Replacements in a minibinder against a LexA repressor domain protein

Target, a LexA repressor DNA-binding domain-containing protein from Sphingomonadales: MSVSATSRQLDALRFIQGYQEVHGSSPTLTQISEGLDLRSRGGVHRLVTGLEERSLIRRAAAPARSIEICEAVALPRAPDGAPLFSVTPKGISP

Starting minibinder, 86 residues: PPPPSPEEEREHWILMLEAVEEELAELKDPRRVMEAIAKVFERLKEEKGISKELAIEFWKKIMEAVAKSNTVEELIEKLKEMRAAA

The predicted pose of the binder on its target:
């Protein structure tokens, strides 16, 4: 349950959750940046920090791929059940 | 229930295309294209009893159009062409 997360923070949470469902491990910050079509690592860091502040995720002090989901959200899904978690489909841009 | 006839499949395809076109025409944020299409699919699967297998086929065709489009407007045009050809 997300009480006060921003739309972009929810995008990040959905990506992290969907990535983990598909790959079995958490994404790196670079992979989050690519999945959300962000221009900089600073933007990703702020989003992840915001999720931590809201207790939606937890980060271990260990190396990369250490994000744990604390509160899951519903993911949109393709008809075959695959989660849709990148917000910008290939080919279409704002 | 018996499997849909080819005519029934065509009718469902046309309805799916129309519904996706309408949803995309009102889309405010192009970043939500995939979510918008998935929402239409969930609604029509329930309303028309479209099988999982048929929905997967429809999804594949629409995703091909998504991959060939650079804007939501271009995608809508492609969907209209697909509907006219159906």
């Amino acid at each position: 349950m997300s009480v006060s997360a921003t739309s972009r923070q929810l995008d990040a949470l959905r990506f992290i959750q969907g990535y983990q469902e598909v790959h079995g491990s958490s994404p790196t910050l670079t992979q989050i940046s690519e999945g959300l079509d962000l221009r900089s690592r600073g933007g990703v860091h702020r989003l992840v920090t915001g999720l931590e502040e809201r207790s939606l995720i937890r980060r271990a002090a260990a190396p990369a791929r250490s994000i744990e989901i604390c509160e899951a959200v519903a993911l949109p899904r393709a008809p075959d059940g695959a989660p849709l978690f990148s917000v910008t489909p290939k080919g279409i841009s704002p | 229930p018996p499997p849909p006839s080819p005519e029934e499949e065509r009718e469902h395809w046309i309805l799916m295309l129309e519904a996706v076109e309408e949803e995309l025409a009102e889309l405010k944020d192009p970043r939500r294209v995939m979510e918008a299409i998935a929402k239409v699919f969930e609604r029509l699967k329930e309303e028309k009893g479209i099988s999982k297998e048929l929905a997967i086929e429809f999804w594949k065709k629409i995703m091909e159009a998504v991959a060939k489009s650079n804007t939501v407007e271009e995608l809508i045009e492609k969907l209209k062409e697909m509907r006219a050809a159906a």

The site combined a charged helical patch of the target, around Asp11 and Arg14, with a proline-rich loop running from Pro76 onward. In the starting model, binder Arg32 formed a salt bridge with target Asp11, while binder Phe41, Ala55, Ile56 and Trp59 gathered around target Pro79. All structures and binding effects here were computed and would need checking by experiment. Each step was compared with the parent sequence, the best design up to that point.

Step 1 paired W59E with S69H. Binder Trp59, in helix 3, lay against target Ala78, Pro79 and Leu84, and Ser69 grazed target Gly91 and Ile92. Introducing the pair sharply lowered predicted affinity, and it was dropped. The variant could not be placed reliably on the target. Putting a carboxylate against a nonpolar patch was a plausible cause, though S69H was not tested separately.

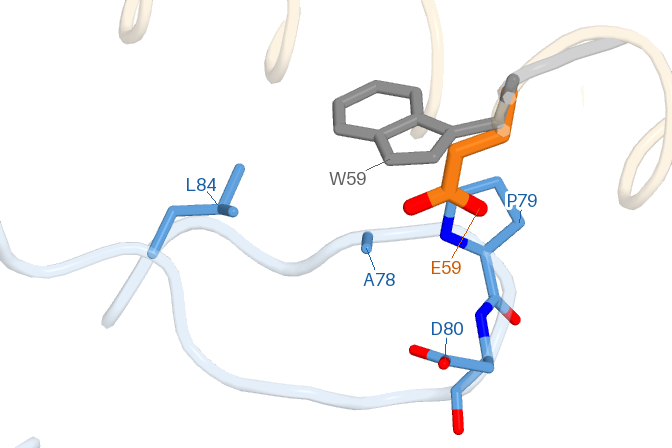
W59E laid onto the parent's pose, with the old side chain gray, the new one orange, and target Ala78, Pro79, Asp80 and Leu84 blue. In every panel, a dashed line is a polar contact in that particular model; the discussion ignores those that don't recur across predictions.

Step 2 made the loop replacements R31L and T71V. Binder Arg31 touched target Pro94 and sat near the like charge of target Arg8; Thr71 just reached target Ile92. With the parent sequence as the baseline, predicted affinity stayed about level, and the parent was retained. Leu31 rested on target Val87, but exchanging a possible repulsion for this contact brought no evident net benefit.

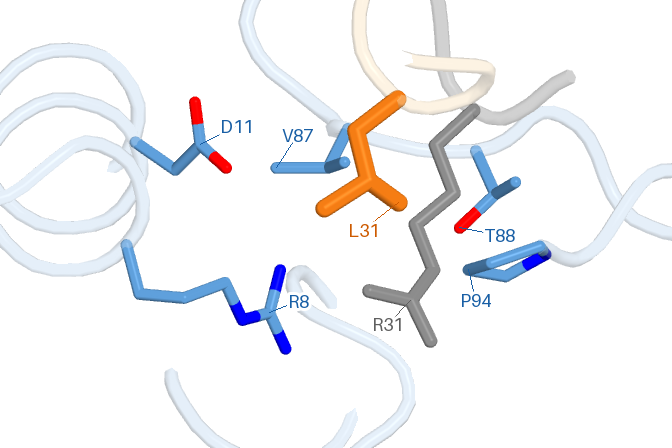
R31L with target Arg8, Asp11, Val87 and Pro94.

Step 3 combined P30L and E35R. Binder Pro30 skimmed target Pro94, and Glu35, in helix 2, leaned on target Pro76. The computed verdict was stabilizing for binding, and both were carried forward. The pose shifted: Leu30 met target Pro89, and Arg35 added a salt bridge to target Asp11, despite the nearby target Arg14. Binder Arg31 now paired with target Asp37, and binder Arg32 made a backbone-to-backbone hydrogen bond with target Val87, while binder Val33 and Leu75 left target Ile92. The charge reversal probably suited Asp11, but its share could not be separated from the wider rearrangement.

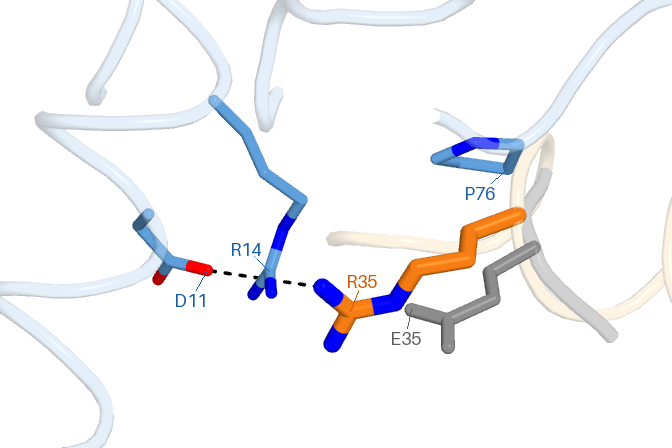
E35R with target Asp11, Arg14 and Pro76.

Step 4 introduced R31N and M34Q. Binder Arg31 held its salt bridge to target Asp37 and touched target Val87; Met34, in helix 2, only brushed target Leu84 and Pro89. Relative to the parent sequence, modelled binding improved, and the variant became the parent. Asn31 hydrogen-bonded to Asp37 while staying against Val87, and Gln34 settled onto Leu84. Neutral amides may have fitted this partly polar surface more closely.

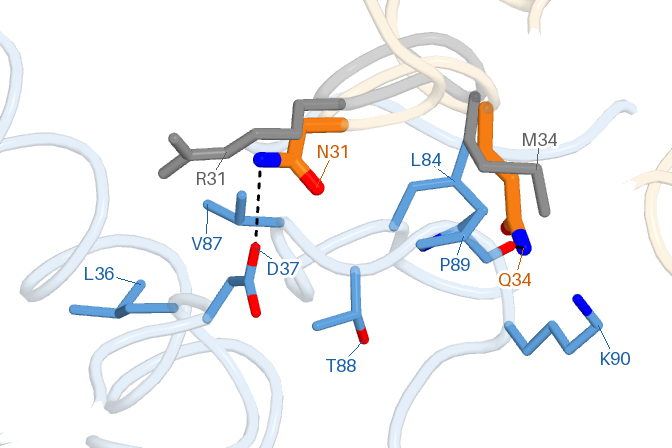
R31N and M34Q with target Asp37, Leu84, Val87 and Pro89.

Step 5 tried A55Y with N70F. Binder Ala55, in helix 3, sat against target Pro79, and the loop residue Asn70 grazed target Lys90. In terms of predicted binding, this was a large step backward. No dependable pose emerged. A tyrosine ring probably needed more room than Pro79 allowed, although Phe70 could have contributed.

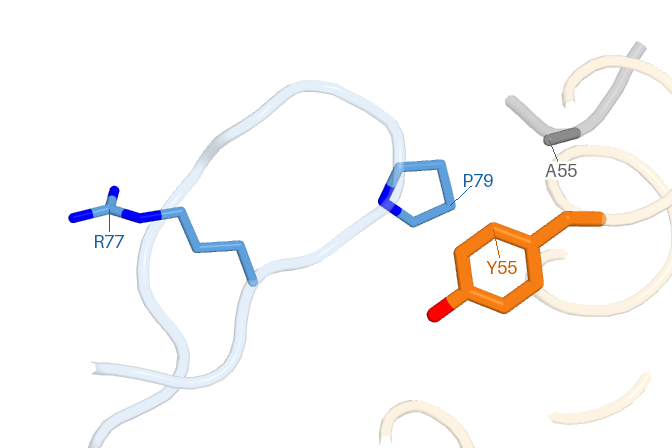
A55Y with target Arg77 and Pro79.

Step 6 restored two starting residues through N31R and R35E. Binder Asn31 had hydrogen-bonded to target Asp37, and Arg35 had paired with target Asp11. Introducing these reversions greatly lowered predicted affinity. Arg31 and Glu35 still touched target Val87 and Pro76, respectively, but both polar links were gone, and binder Arg32 left Val87 and approached target Arg14. Losing the partners of both aspartates likely explained much of the decline.

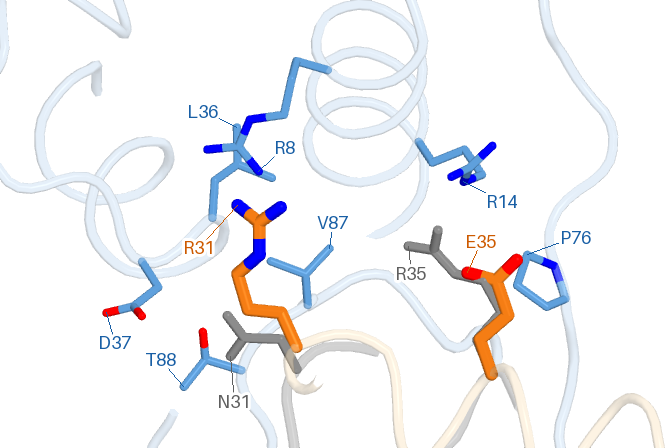
N31R and R35E with target Arg14, Asp37, Pro76 and Val87.

Step 7 combined N31W and N70E. Binder Asn31 contacted target Asp37 and Val87, whereas Asn70 hardly reached target Lys90. Against the parent baseline, computed affinity fell steeply. Trp31 spread across target Arg8, Asp37 and Val87 without the hydrogen bond, and Glu70 found no lasting contact. Broader packing apparently did not make up for the polar link.

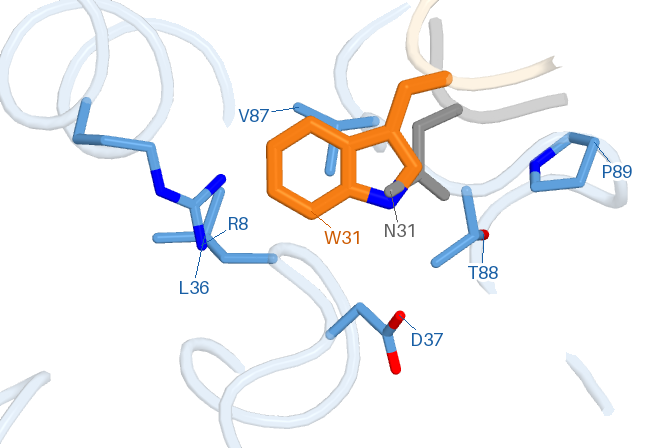
N31W with target Arg8, Asp37 and Val87.

Step 8 made Q34S and A67L. Binder Gln34 lay on target Leu84, and Ala67, in helix 3, skimmed target Lys90. The predicted verdict was strongly destabilizing for binding. Ser34 only brushed target Leu84 and Ile92, although Leu67 gained packing against Ile92 and a backbone hydrogen bond to Lys90. Serine may have been too short to cover Leu84.

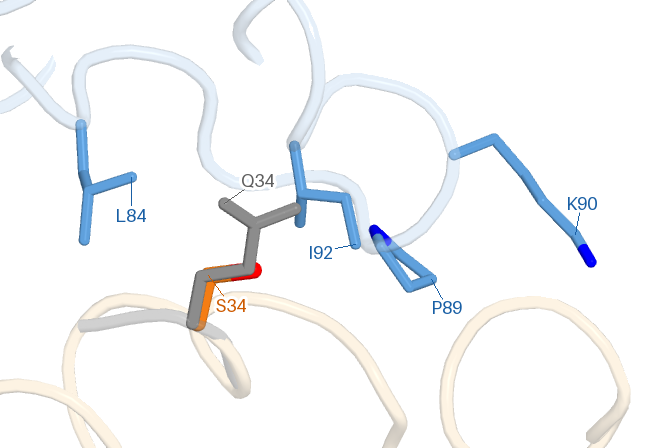
Q34S with target Leu84, Pro89, Lys90 and Ile92.

Step 9 paired R32L with Q34M. Binder Arg32 sat near target Arg8, bridged to target Asp11, and held target Val87 through packing and the backbone bond; Gln34 touched target Leu84. Relative to the parent sequence, modelled binding deteriorated severely. Leu32 made no consistent contact, and Met34 lay on target Ile92 instead. Leucine could offer Asp11 no polar partner, which may have loosened the binder loop.

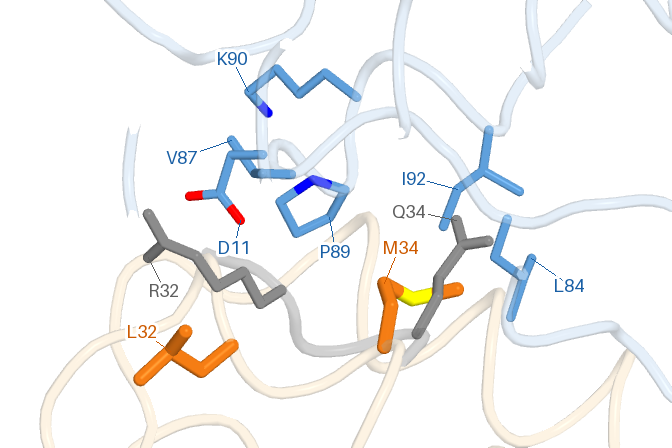
Q34M and R32L with target Asp11, Leu84, Val87 and Ile92.

Step 10 tried Q34E with I56T. Binder Gln34 rested on target Leu84, and Ile56, in helix 3, on target Pro79 and Asp80. For predicted binding, the pair was a major setback. Glu34 touched target Leu84 and Pro89, but Thr56 scarcely reached its former neighbours. Binder Arg32 lost its hold on target Val87, although binder Lys52 gained contact with Asp80. Either the new charge beside nonpolar residues or the thinner packing at position 56 could have been responsible.

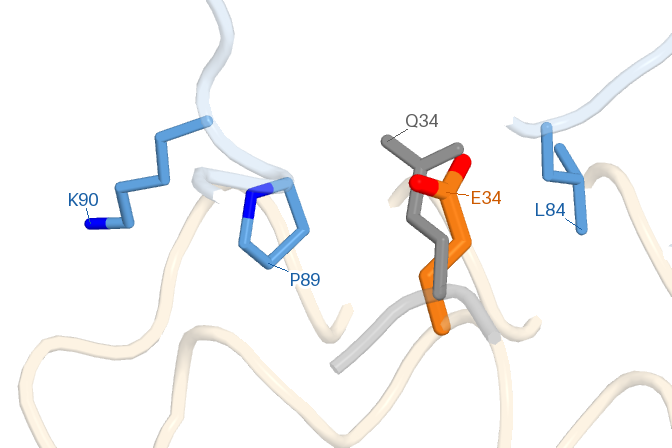
Q34E with target Leu84, Pro89 and Lys90.

Step 11 introduced N31I and A55V. Binder Asn31 bonded to target Asp37, and Ala55 abutted target Pro79. These replacements lowered expected affinity by a wide margin. Ile31 touched target Asp11 and Val87 with no bond to Asp37. Val55 stayed on Pro79, but binder Phe41 came off it, and binder Arg32 let go of Val87. The branched side chains may have disturbed the fit more than a new hydrogen bond, from binder Gln34 to the backbone of target Ser86, could offset.

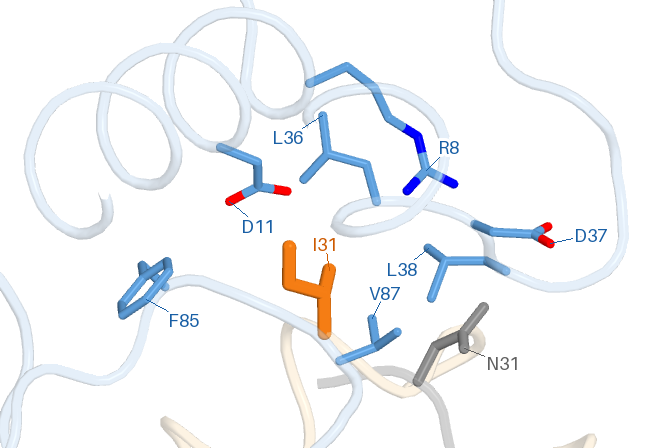
N31I with target Asp11, Asp37 and Val87.

Step 12 combined N31A and I56T. Binder Asn31 engaged target Asp37 and Val87, and Ile56 covered target Pro79 and Asp80. With the parent sequence as the baseline, predicted affinity was lower. Ala31 lost the hydrogen bond, and both smaller side chains made only glancing contacts, a likely cause of the loss. Binder Lys52 again settled against Asp80.

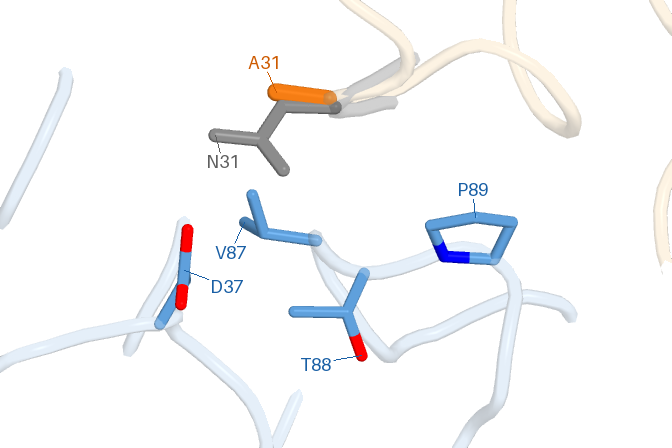
N31A with target Asp37, Val87, Thr88 and Pro89.

Step 13 placed K52F and A55W in helix 3. Binder Lys52 lightly touched target Pro79 and Asp80, and Ala55 sat directly on Pro79. The computed verdict was heavily destabilizing for binding, with no trustworthy pose. As in step 5, crowding by a large ring at position 55 was a reasonable inference, though neither step isolated it.

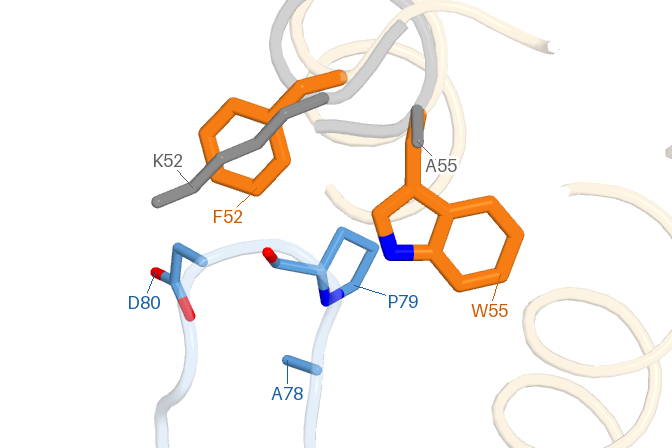
K52F and A55W laid onto the parent's pose, with target Ala78, Pro79 and Asp80.

Step 14 made V33L and A67T. Binder Val33, in helix 2, lay against target Pro89, and Ala67 grazed target Lys90. Relative to the parent sequence, predicted binding deteriorated sharply. Leu33 still touched Pro89 and Thr67 remained marginal, so the local contacts did not explain the loss. The effect may have been indirect: binder Arg32 gave up target Val87, bonded to target Ser7 and neared target Arg14.

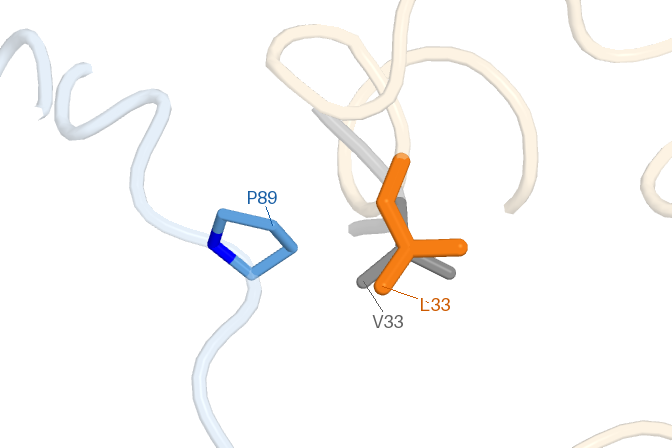
V33L with target Pro89.

Step 15 paired R32Y with A84K. Binder Arg32 engaged target Asp11 and Val87 close to the positive target Arg8; binder Ala84, in helix 4, had no regular target contact. In terms of predicted binding, this was an improvement, and it replaced the parent held since step 4. Tyr32 hydrogen-bonded to Asp11, lay against Asp11 and Val87, and preserved the backbone bond. Binder Asn31 and Gln34 gained packing on target Asp37 and Pro89, respectively. Since binder Lys84 stayed off the interface, the likelier contributor was tyrosine, which could satisfy Asp11 without repelling Arg8.

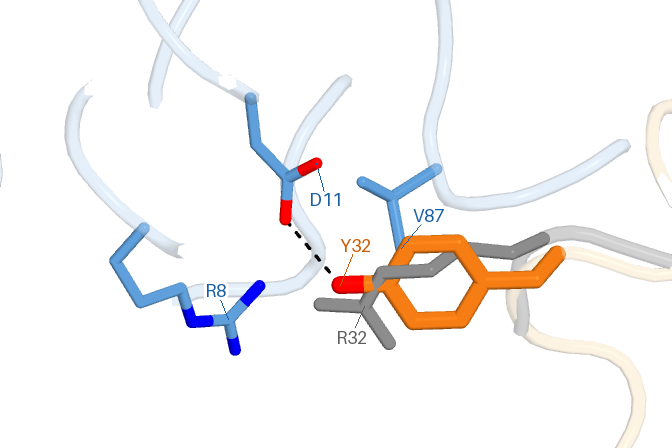
R32Y with target Arg8, Asp11 and Val87.

Step 16 tried N31L with Q34N. Binder Asn31 bonded to target Asp37 and touched target Val87, while Gln34 spanned target Leu84 and Pro89. Introducing the pair lowered predicted affinity, and the parent was kept. Leu31 lay against target Asp37, Val87 and Thr88 without the hydrogen bond, and the shorter Asn34 retained only Pro89. Those losses apparently outweighed a new hydrogen bond from binder Asn70 to target Lys90.

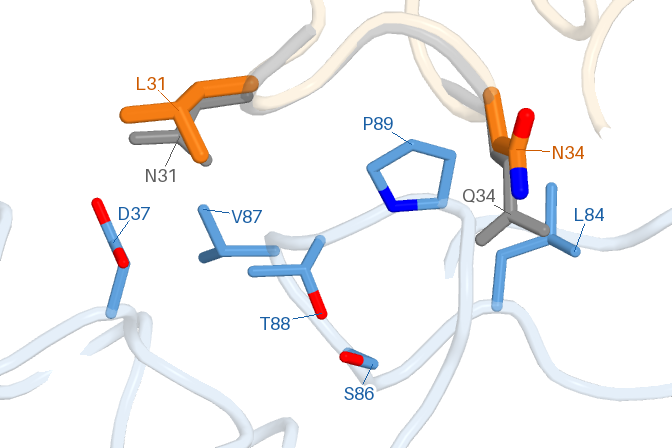
N31L and Q34N with target Asp37, Leu84, Val87 and Pro89.

The best design came from step 15 and carried P30L, R31N, R32Y, M34Q, E35R and A84K. It was predicted to bind far better than the start, with a confidently modelled interface.

Final sequence: PPPPSPEEEREHWILMLEAVEEELAELKDLNYVQRAIAKVFERLKEEKGISKELAIEFWKKIMEAVAKSNTVEELIEKLKEMRKAA

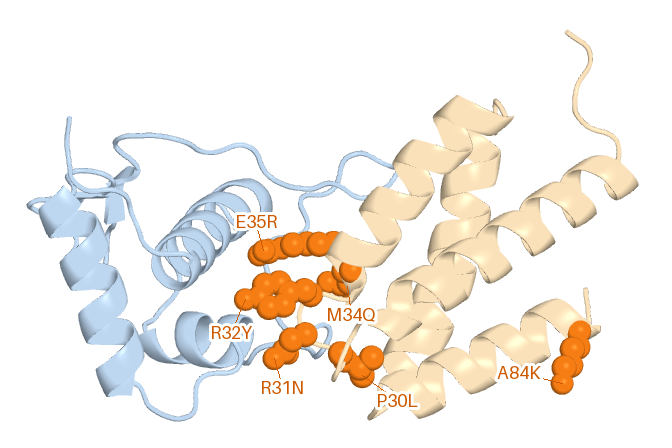
The final complex, with the target pale blue, the binder pale orange and side chains that differ from the start as orange spheres.

Overall, the predictions favored polar partners for the target's aspartates: a compact amide at binder position 31 for Asp37, and a neutral, hydrogen-bonding tyrosine at 32 with an arginine at 35 for Asp11. They also favored keeping the backbone bond from position 32 to target Val87, and a glutamine at 34 long enough to reach target Leu84. Nonpolar packing carried most of the remaining interface, with binder Leu30, Val33 and Val66 on target Pro89, and binder Phe41, Ile56, Trp59 and a small Ala55 around target Pro79. Because replacements came in pairs, these preferences remained inferences. The predictions argued against trading binder Asn31 for a nonpolar residue, putting leucine at 32, shortening or charging 34, enlarging 33 or 55, shrinking 56, or placing an acid at 35 or 59.